# Reading a minibinder interface, side chain by side chain

A tryptophan shares this binding site with several phenylalanines and a scattering of acidic side chains. Our target is a DNA polymerase beta domain protein region from Leptonema illini, and our binder is a 94-residue minibinder.

Target sequence: MTNVIFHPPRHPADMAYREGIVKQLQLLLKDRVDQAYIFGSFTTEGFHGDSDLDLILICRTEEPFVERGRSFFDLFDLGIAIDLLVYTPEEWEQIKREKPVGFWKSAVATLRQIL

Starting binder: MSALAFLYNRRLYRILRNSGDPEKLAQKLKRFLEKRAPPSDPERIRELLELIVEVMLEEGYSREYIEKVLEALRRDPPYRKNAESLLERLRRRQ

Predicted structure:
């Protein structure tokens, strides 16, 4: 028992909640992608209930970039807003080789591989 | 566009639904573009700008409004050539 008998209600952005989402992503994406990453506010103390989960998936595909999310629509049932980006391994290597500027400078600092 | 395709592009639809004047919308779209395409990938930028214009037309934006958004985007070097090409195409369709 702590020395406080009442704890404030946990915010949906609690670390336990976020780790639960990560585990669900790992289970849903297993064997479907080469790699997966999260980044941005979801990985920081700046995350709040209005924030998107920024998710990058790396997999081989012949589809145009703007259509690649079709195979992953089941992710949108997780009850959190997801901003999904799907790259091929070759595209991902090109992104990693370039000097990060603008948005990507801060995004790289928070990048976390989850698969 | 099916409901499933809408879900993948729903960030774009949310940006468009909550936007005010063309300049503010262009700023939000710049962030959307930066997240999805490095400036060294003009083909990806073209693909995304074409999607943006297509969705804006579907959502009932006037050609004049879309042109103002594209004019705002063309000020930035990564988007200049693709925005100019789209502006030329929109103007020819009048």
């Amino acid at each position: 028992m702590t020395n406080v008998i009442f704890h404030p209600p946990r915010h949906p952005a609690d670390m336990a909640y976020r780790e639960g989402i990560v585990k669900q992503l790992q289970l849903l994406l297993k064997d479907r992608v080469d790699q997966a990453y999260i980044f941005g506010s979801f990985t920081t103390e700046g995350f709040h209930g209005d924030s998107d989960l920024d998710l990058i998936l790396i997999c081989r595909t012949e589809e145009p970039f703007v259509e690649r999310g079709r195979s992953f629509f089941d992710l949108f049932d997780l009850g959190i807003a997801i901003d999904l980006l799907v790259y091929t391994p070759e595209e991902w290597e090109q992104i990693k080789r370039e000097k990060p500027v603008g948005f990507w400078k801060s995004a790289v600092a928070t990048l976390r591989q989850i698969l | 566009m099916s409901a499933l395709a809408f879900l993948y592009n729903r960030r774009l639809y949310r940006i468009l639904r909550n936007s005010g004047d063309p300049e503010k919308l262009a700023q939000k779209l710049k962030r959307f573009l930066e997240k999805r395409a490095p400036p060294s990938d003009p083909e990806r930028i073209r693909e995304l700008l074409e999607l943006i214009v297509e969705v804006m037309l579907e959502e009932g934006y006037s050609r004049e409004y879309i042109e103002k958004v594209l004019e705002a985007l063309r000020r930035d070097p990564p988007y200049r050539k693709n925005a100019e090409s789209l502006l030329e195409r929109l103007r020819r369709r009048q």

All the structures and binding outcomes here come from computation, not measurement. Mutations are always in the binder, and each mutant is built on and compared with the baseline, the best design so far.

## Mutant 1

Q: After p.Ala3Pro + p.Leu4Ser, does predicted binding go down?

A: No, it stays about level, and we keep the baseline. In helix 1, Pro3 grazes the target's Phe73, while Ser4 meets the target's Arg70 instead of the Phe73 that leucine touched. That leucine seems dispensable.

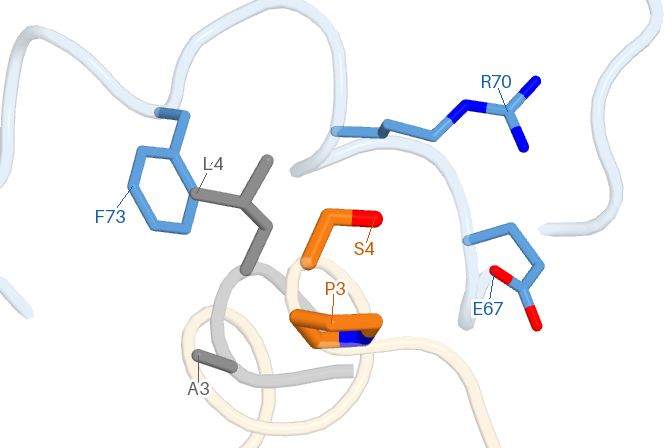
p.Ala3Pro + p.Leu4Ser near the target's Glu67, Arg70 and Phe73, with old side chains gray, new ones orange and target residues blue. The close-ups each come from a single predicted structure, whose polar contacts are dashed; only those that persist from model to model count as bonds in the text.

## Mutant 2

Q: Does p.Arg10Met + p.Arg14His make a better predicted binder?

A: No, a worse one. In helix 1, Arg10 lay against the target's Ala81 and Arg14 formed a salt bridge with its Asp52. Losing positive charge may hurt, but the mutant cannot be placed reliably enough to tell.

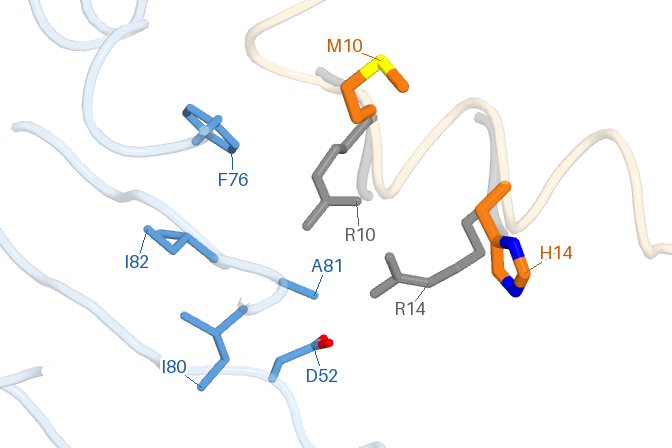
p.Arg10Met + p.Arg14His with the target's Asp52, Phe76 and Ala81.

## Mutant 3

Q: Good or bad for predicted binding: p.Leu7Arg + p.Arg44Ile?

A: Very good, and this becomes the baseline. In helix 3, Arg44 bridged to the target's Glu91 but sat near its positive Arg68. Isoleucine keeps the contact with the target's Phe65 and plausibly relieves that repulsion. In helix 1, Arg7 gives up leucine's contact with the target's Phe76 and finds no stable partner here. We cannot divide the credit between the mutations.

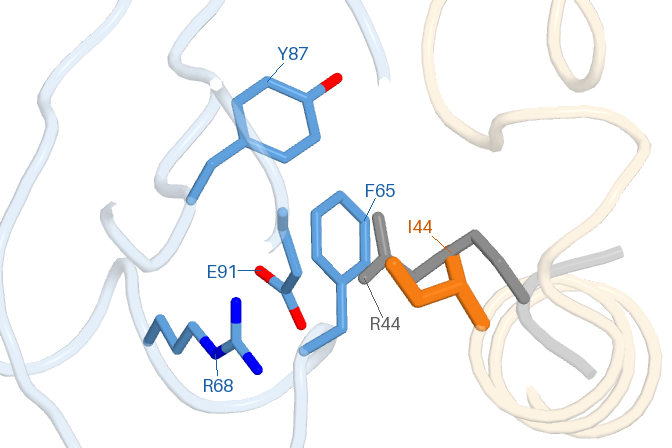
p.Arg44Ile with the target's Phe65, Arg68, Tyr87 and Glu91.

## Mutant 4

Q: Does p.Glu34Ser + p.Arg36Glu leave predicted binding intact?

A: No, it impairs it severely, and no dependable complex emerges. In helix 2, Glu34 made a backbone hydrogen bond to the target's Trp104. Arg36 lay along the target's Phe65 and Leu85 and paired with its Asp83, which glutamate would probably repel.

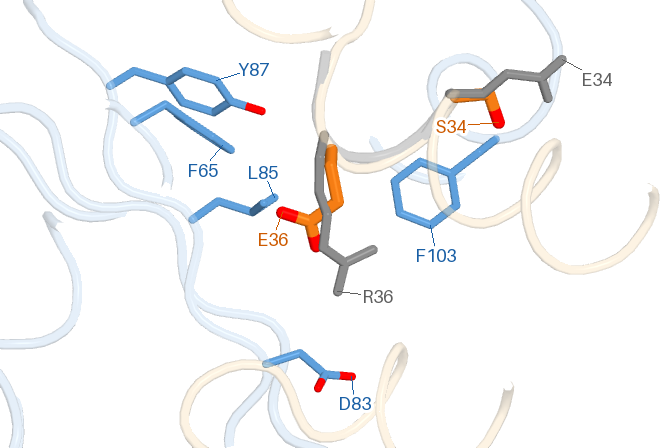
p.Glu34Ser + p.Arg36Glu with the target's Phe65, Asp83, Leu85 and Phe103.

## Mutant 5

Q: What would you expect p.Tyr8Arg + p.Leu48Tyr to do to binding strength?

A: Probably weaken it greatly. Tyr8 in helix 1 covered the target's Gly69, Phe73 and Phe76, and Leu48 in helix 3 touched its Phe65. The mutant's placement is uncertain, but charge and a bulky ring may suit these nonpolar patches poorly.

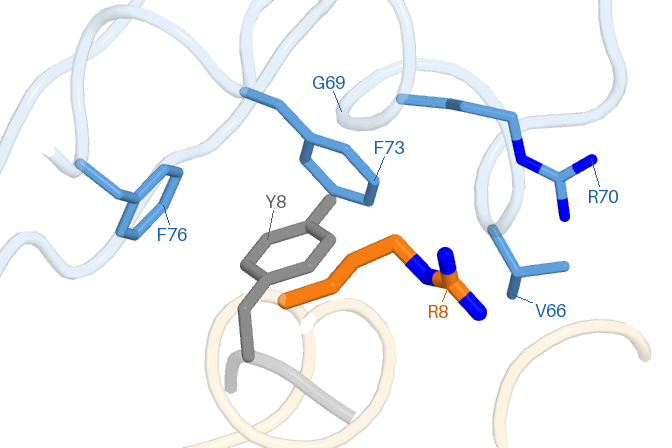
p.Tyr8Arg laid onto the earlier design's pose, with the target's Gly69, Arg70, Phe73 and Phe76.

## Mutant 6

Q: Imagine the baseline with only p.Leu4Ser + p.Asp41Asn changed. How would its predicted affinity compare?

A: Higher, so both mutations carry forward. Asp41, in the loop before helix 3, sat near the target's equally negative Glu91. Neutral asparagine lightly touches the target's Glu91 and Gln94, presumably easing the repulsion. In helix 1, Leu4 had no lasting contact by now, and serine only brushes the target's Arg70.

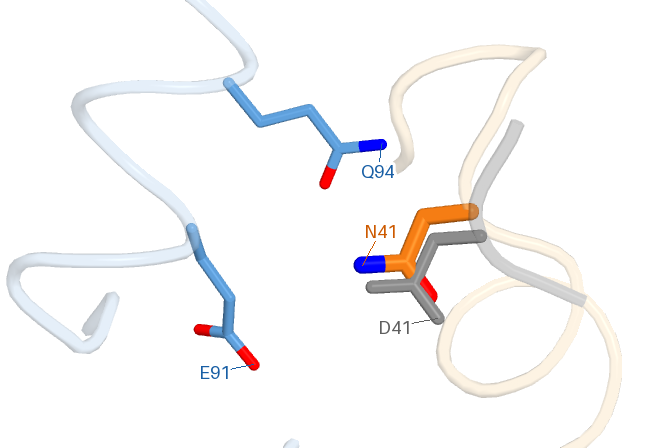
p.Asp41Asn with the target's Glu91 and Gln94.

## Mutant 7

Q: After p.Arg36Leu + p.Glu47Trp, does predicted binding go down?

A: Yes, sharply. In helix 2, Leu36 keeps the target's Leu85 but loses its Phe65 and the Asp83 salt bridge. In helix 3, Glu47 hydrogen-bonded to the target's backbone at Phe65 and Val66. Tryptophan still touches the target's Pro64 and Phe65 but lacks those bonds. Either loss could matter.

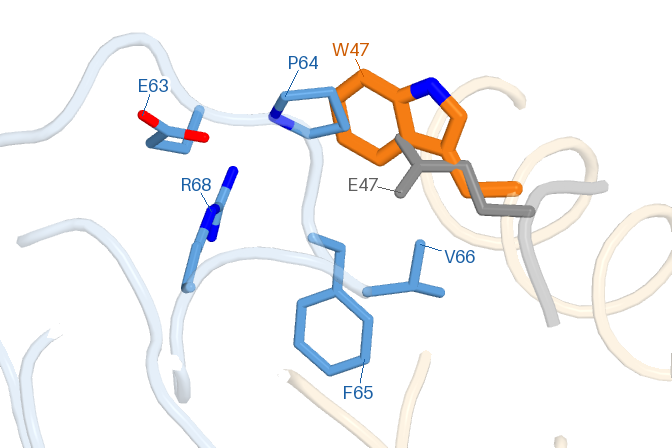
p.Glu47Trp with the target's Pro64, Phe65 and Val66.

## Mutant 8

Q: Does p.Glu34Arg + p.Pro38Val make a better predicted binder?

A: No, a worse one. Arg34 in helix 2 only skims the target's Trp104, without the backbone hydrogen bond. In the following loop, Val38 meets Trp104 where proline met the target's Ile95, and the binder's Ser40 loses its hydrogen bonds. Proline's rigidity may help shape this loop.

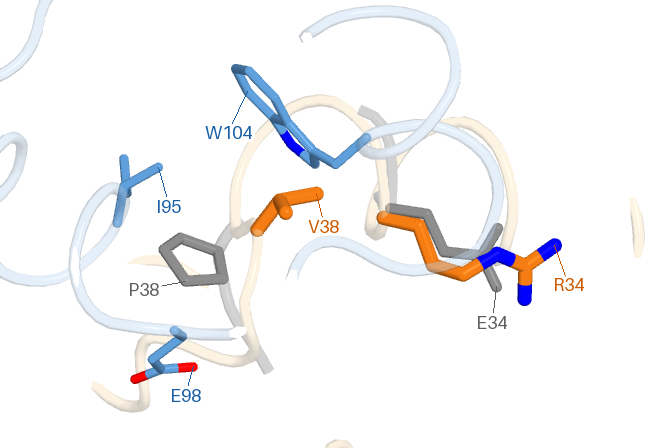
p.Glu34Arg + p.Pro38Val with the target's Ile95, Glu98 and Trp104.

## Mutant 9

Q: Good or bad for predicted binding: p.Arg11Met + p.Arg36Leu?

A: Bad. In helix 1, Met11 trades a salt bridge with the target's Asp52 for simple contact with its Asp83. In helix 2, Leu36 keeps the target's Phe65 and Leu85 but cannot pair with Asp83. Nonpolar contact appears a poor substitute for charge beside these aspartates.

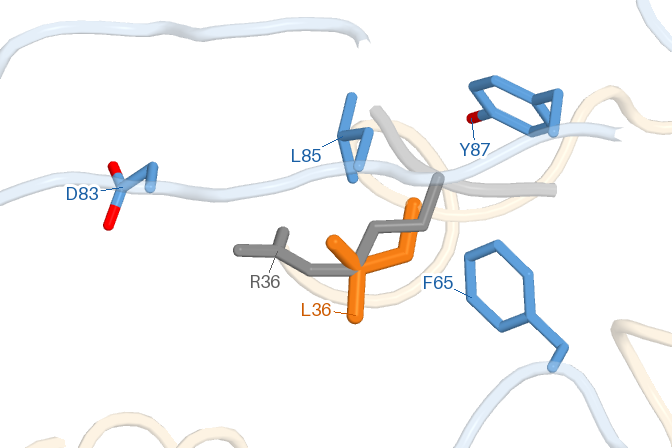
p.Arg36Leu with the target's Phe65, Asp83, Leu85 and Tyr87.

## Mutant 10

Q: Does p.Arg14Gln + p.Arg36Pro leave predicted binding intact?

A: No, it impairs it badly. Gln14 in helix 1 lets go of the target's Asp52. Pro36 in helix 2 keeps a backbone hydrogen bond to the target's Tyr87 and contact with its Phe65, but loses Leu85 and Asp83. Again, lost charge pairing is a likely cause.

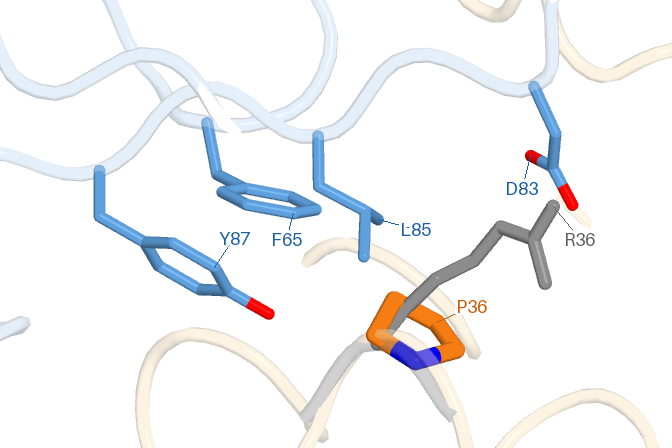
p.Arg36Pro with the target's Phe65, Asp83, Leu85 and Tyr87.

## Mutant 11

Q: What would you expect p.Ala5Leu + p.Ser40Gln to do to binding strength?

A: Probably nothing much, so the baseline stands. In helix 1, Leu5 loses alanine's contact with the target's Arg70. In the loop, Gln40 rests against the target's Gln94 and Glu98, keeping the backbone bond to Gln94 but not serine's side-chain hydrogen bonds. Those bonds look replaceable.

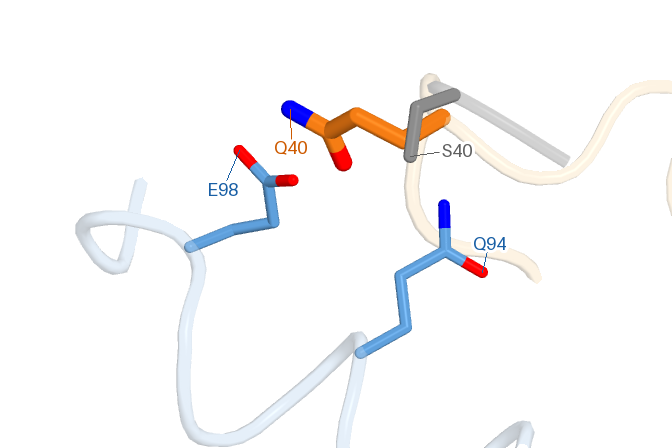
p.Ser40Gln with the target's Gln94 and Glu98.

## Mutant 12

Q: Imagine a version that differs from the baseline only by p.Ala5Leu + p.Tyr8Met. How would its predicted affinity compare?

A: Higher, and it becomes the baseline. In helix 1, Tyr8 was touching only the target's Phe73, whereas flexible methionine spreads across its Gly69, Arg70 and Phe73. The binder's Ser4 now reaches Phe73 too. Leu5 again loses touch with the target, so methionine is the likelier contributor, though it is never tested alone.

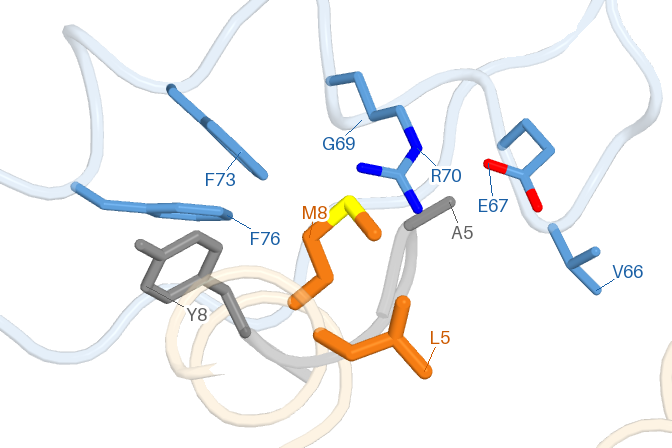
p.Ala5Leu + p.Tyr8Met with the target's Gly69, Arg70, Phe73 and Phe76.

## Mutant 13

Q: After p.Glu34Ala + p.Glu47Asn, does predicted binding go down?

A: No, it holds roughly level, and the baseline stays. Ala34 in helix 2 loses the backbone bond to the target's Trp104 at little apparent cost. Asn47 in helix 3 preserves the hydrogen bonds to the target's backbone at Phe65 and Val66, suggesting that this position needs hydrogen bonding more than charge.

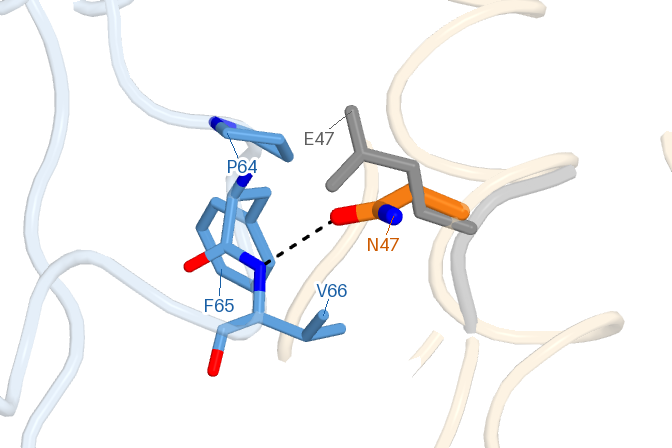
p.Glu47Asn with the target's Pro64, Phe65 and Val66.

## Mutant 14

Q: Does p.Arg14Tyr + p.Leu48Phe make a better predicted binder?

A: No, a far worse one. Tyr14 in helix 1 forfeits the salt bridge to the target's Asp52. Phe48 in helix 3 touches the target's Val66 as well as Phe65, but the added contact does not rescue the mutant. The lost charge, the extra bulk or both may be responsible.

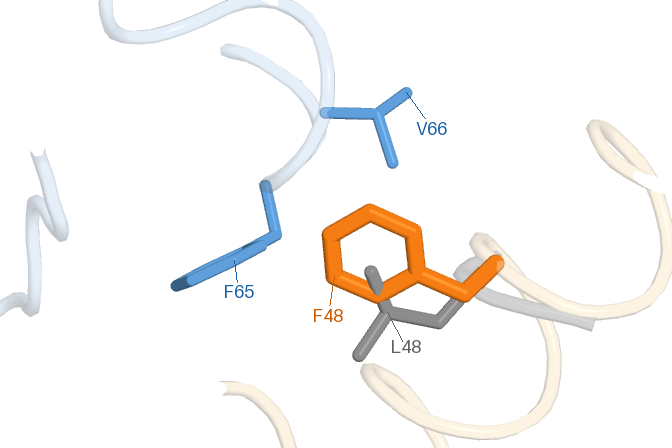
p.Leu48Phe with the target's Phe65 and Val66.

## Mutant 15

Q: Good or bad for predicted binding: p.Leu5Glu + p.Glu47Tyr?

A: Very bad. Tyr47 in helix 3 lies against the target's Pro64 and Phe65 without glutamate's hydrogen bonds to the backbone. In helix 1, Glu5 grazes the target's Val66. Nearby, the binder's Met8 slips off Gly69 and Arg70, and its Arg7 loses a salt bridge that the baseline makes to the target's Asp77. Both helices may contribute.

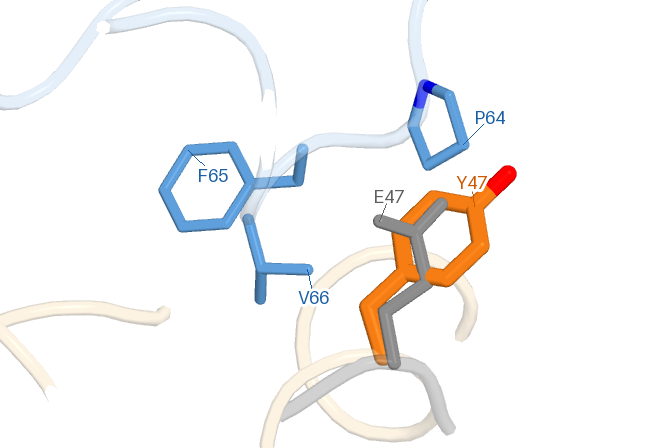
p.Glu47Tyr with the target's Pro64, Phe65 and Val66.

## Mutant 16

Q: Does p.Ser4Ile + p.Glu47Phe leave predicted binding intact?

A: No, it impairs it greatly. Ile4 in helix 1 touches the target's Phe73 as serine did, though the binder's Met8 loses that contact. Phe47 in helix 3 meets the target's Pro64 and Phe65 but cannot hydrogen-bond through its ring. Every aromatic tried here loses those bonds, which probably explains much of the damage.

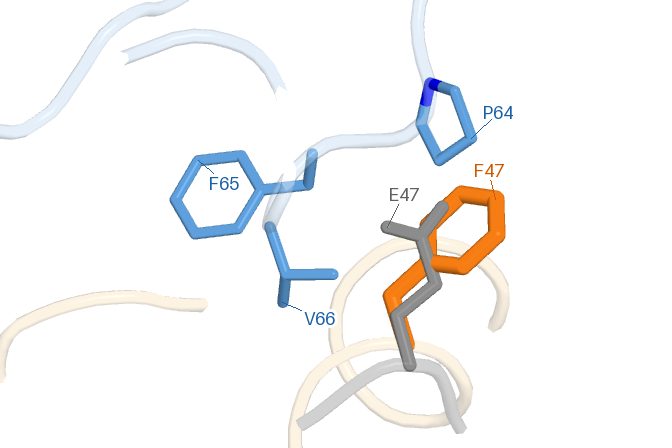
p.Glu47Phe with the target's Pro64, Phe65 and Val66.

## Mutant 17

Q: What would you expect p.Lys35Ile + p.Ile44Leu to do to binding strength?

A: Probably weaken it a great deal. In helix 2, Ile35 retains lysine's contacts with the target's Phe39 and Phe103, but loses the salt bridges to its Asp54 and Asp83 and the backbone bond to Trp104. The binder's Arg11 takes up those aspartates, apparently without compensating. Leu44 in helix 3 keeps the target's Phe65 and adds Tyr87, so losing lysine is the likelier cause.

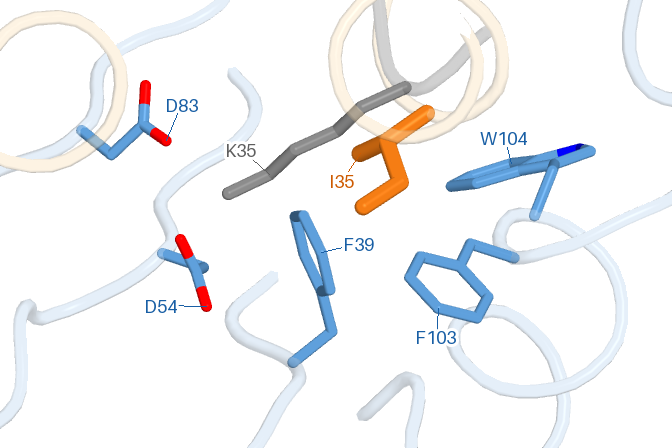
p.Lys35Ile with the target's Phe39, Asp54, Asp83, Phe103 and Trp104.

## What this target wants

The best design is mutant 12, carrying p.Leu4Ser + p.Ala5Leu + p.Leu7Arg + p.Tyr8Met + p.Asp41Asn + p.Arg44Ile. Its interface is confidently modelled, and it is predicted to bind far better than the starting binder.

Final binder: MSASLFRMNRRLYRILRNSGDPEKLAQKLKRFLEKRAPPSNPEIIRELLELIVEVMLEEGYSREYIEKVLEALRRDPPYRKNAESLLERLRRRQ

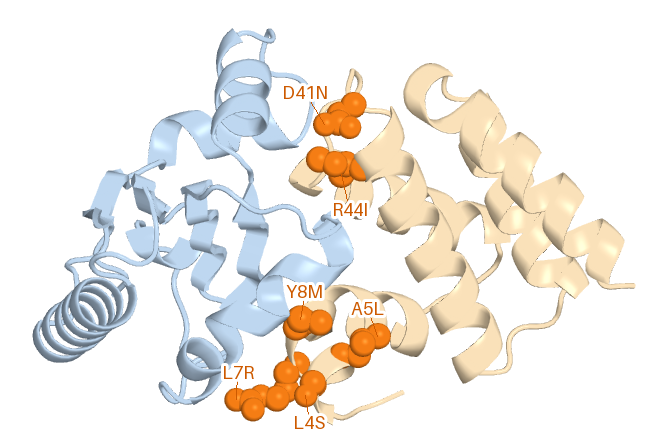
The final complex, with the target pale blue, the binder pale orange and side chains that differ from the start as orange spheres.

Because the mutations come in pairs, each preference is an inference. The predictions favor long, positive side chains facing the target's aspartates: binder Arg14 for Asp52, Lys35 for Asp54 and Asp83, and Arg36 for Asp83. The stems of Lys35 and Arg36 also cover the target's nonpolar surface, and binder Arg7 ends up paired with its Asp77.

They favor moderately sized hydrophobic residues elsewhere: binder Met8 against the target's Phe73, Pro38 against Ile95, and Ile44 and Leu48 against Phe65. Position 47 suits glutamate or asparagine, able to hydrogen-bond to the target's backbone, while positions 34 and 40 tolerate some change.

They disfavor removing those positive charges, putting aromatic rings at 47 or 48, and placing like charges near the target's Arg68 or Glu91.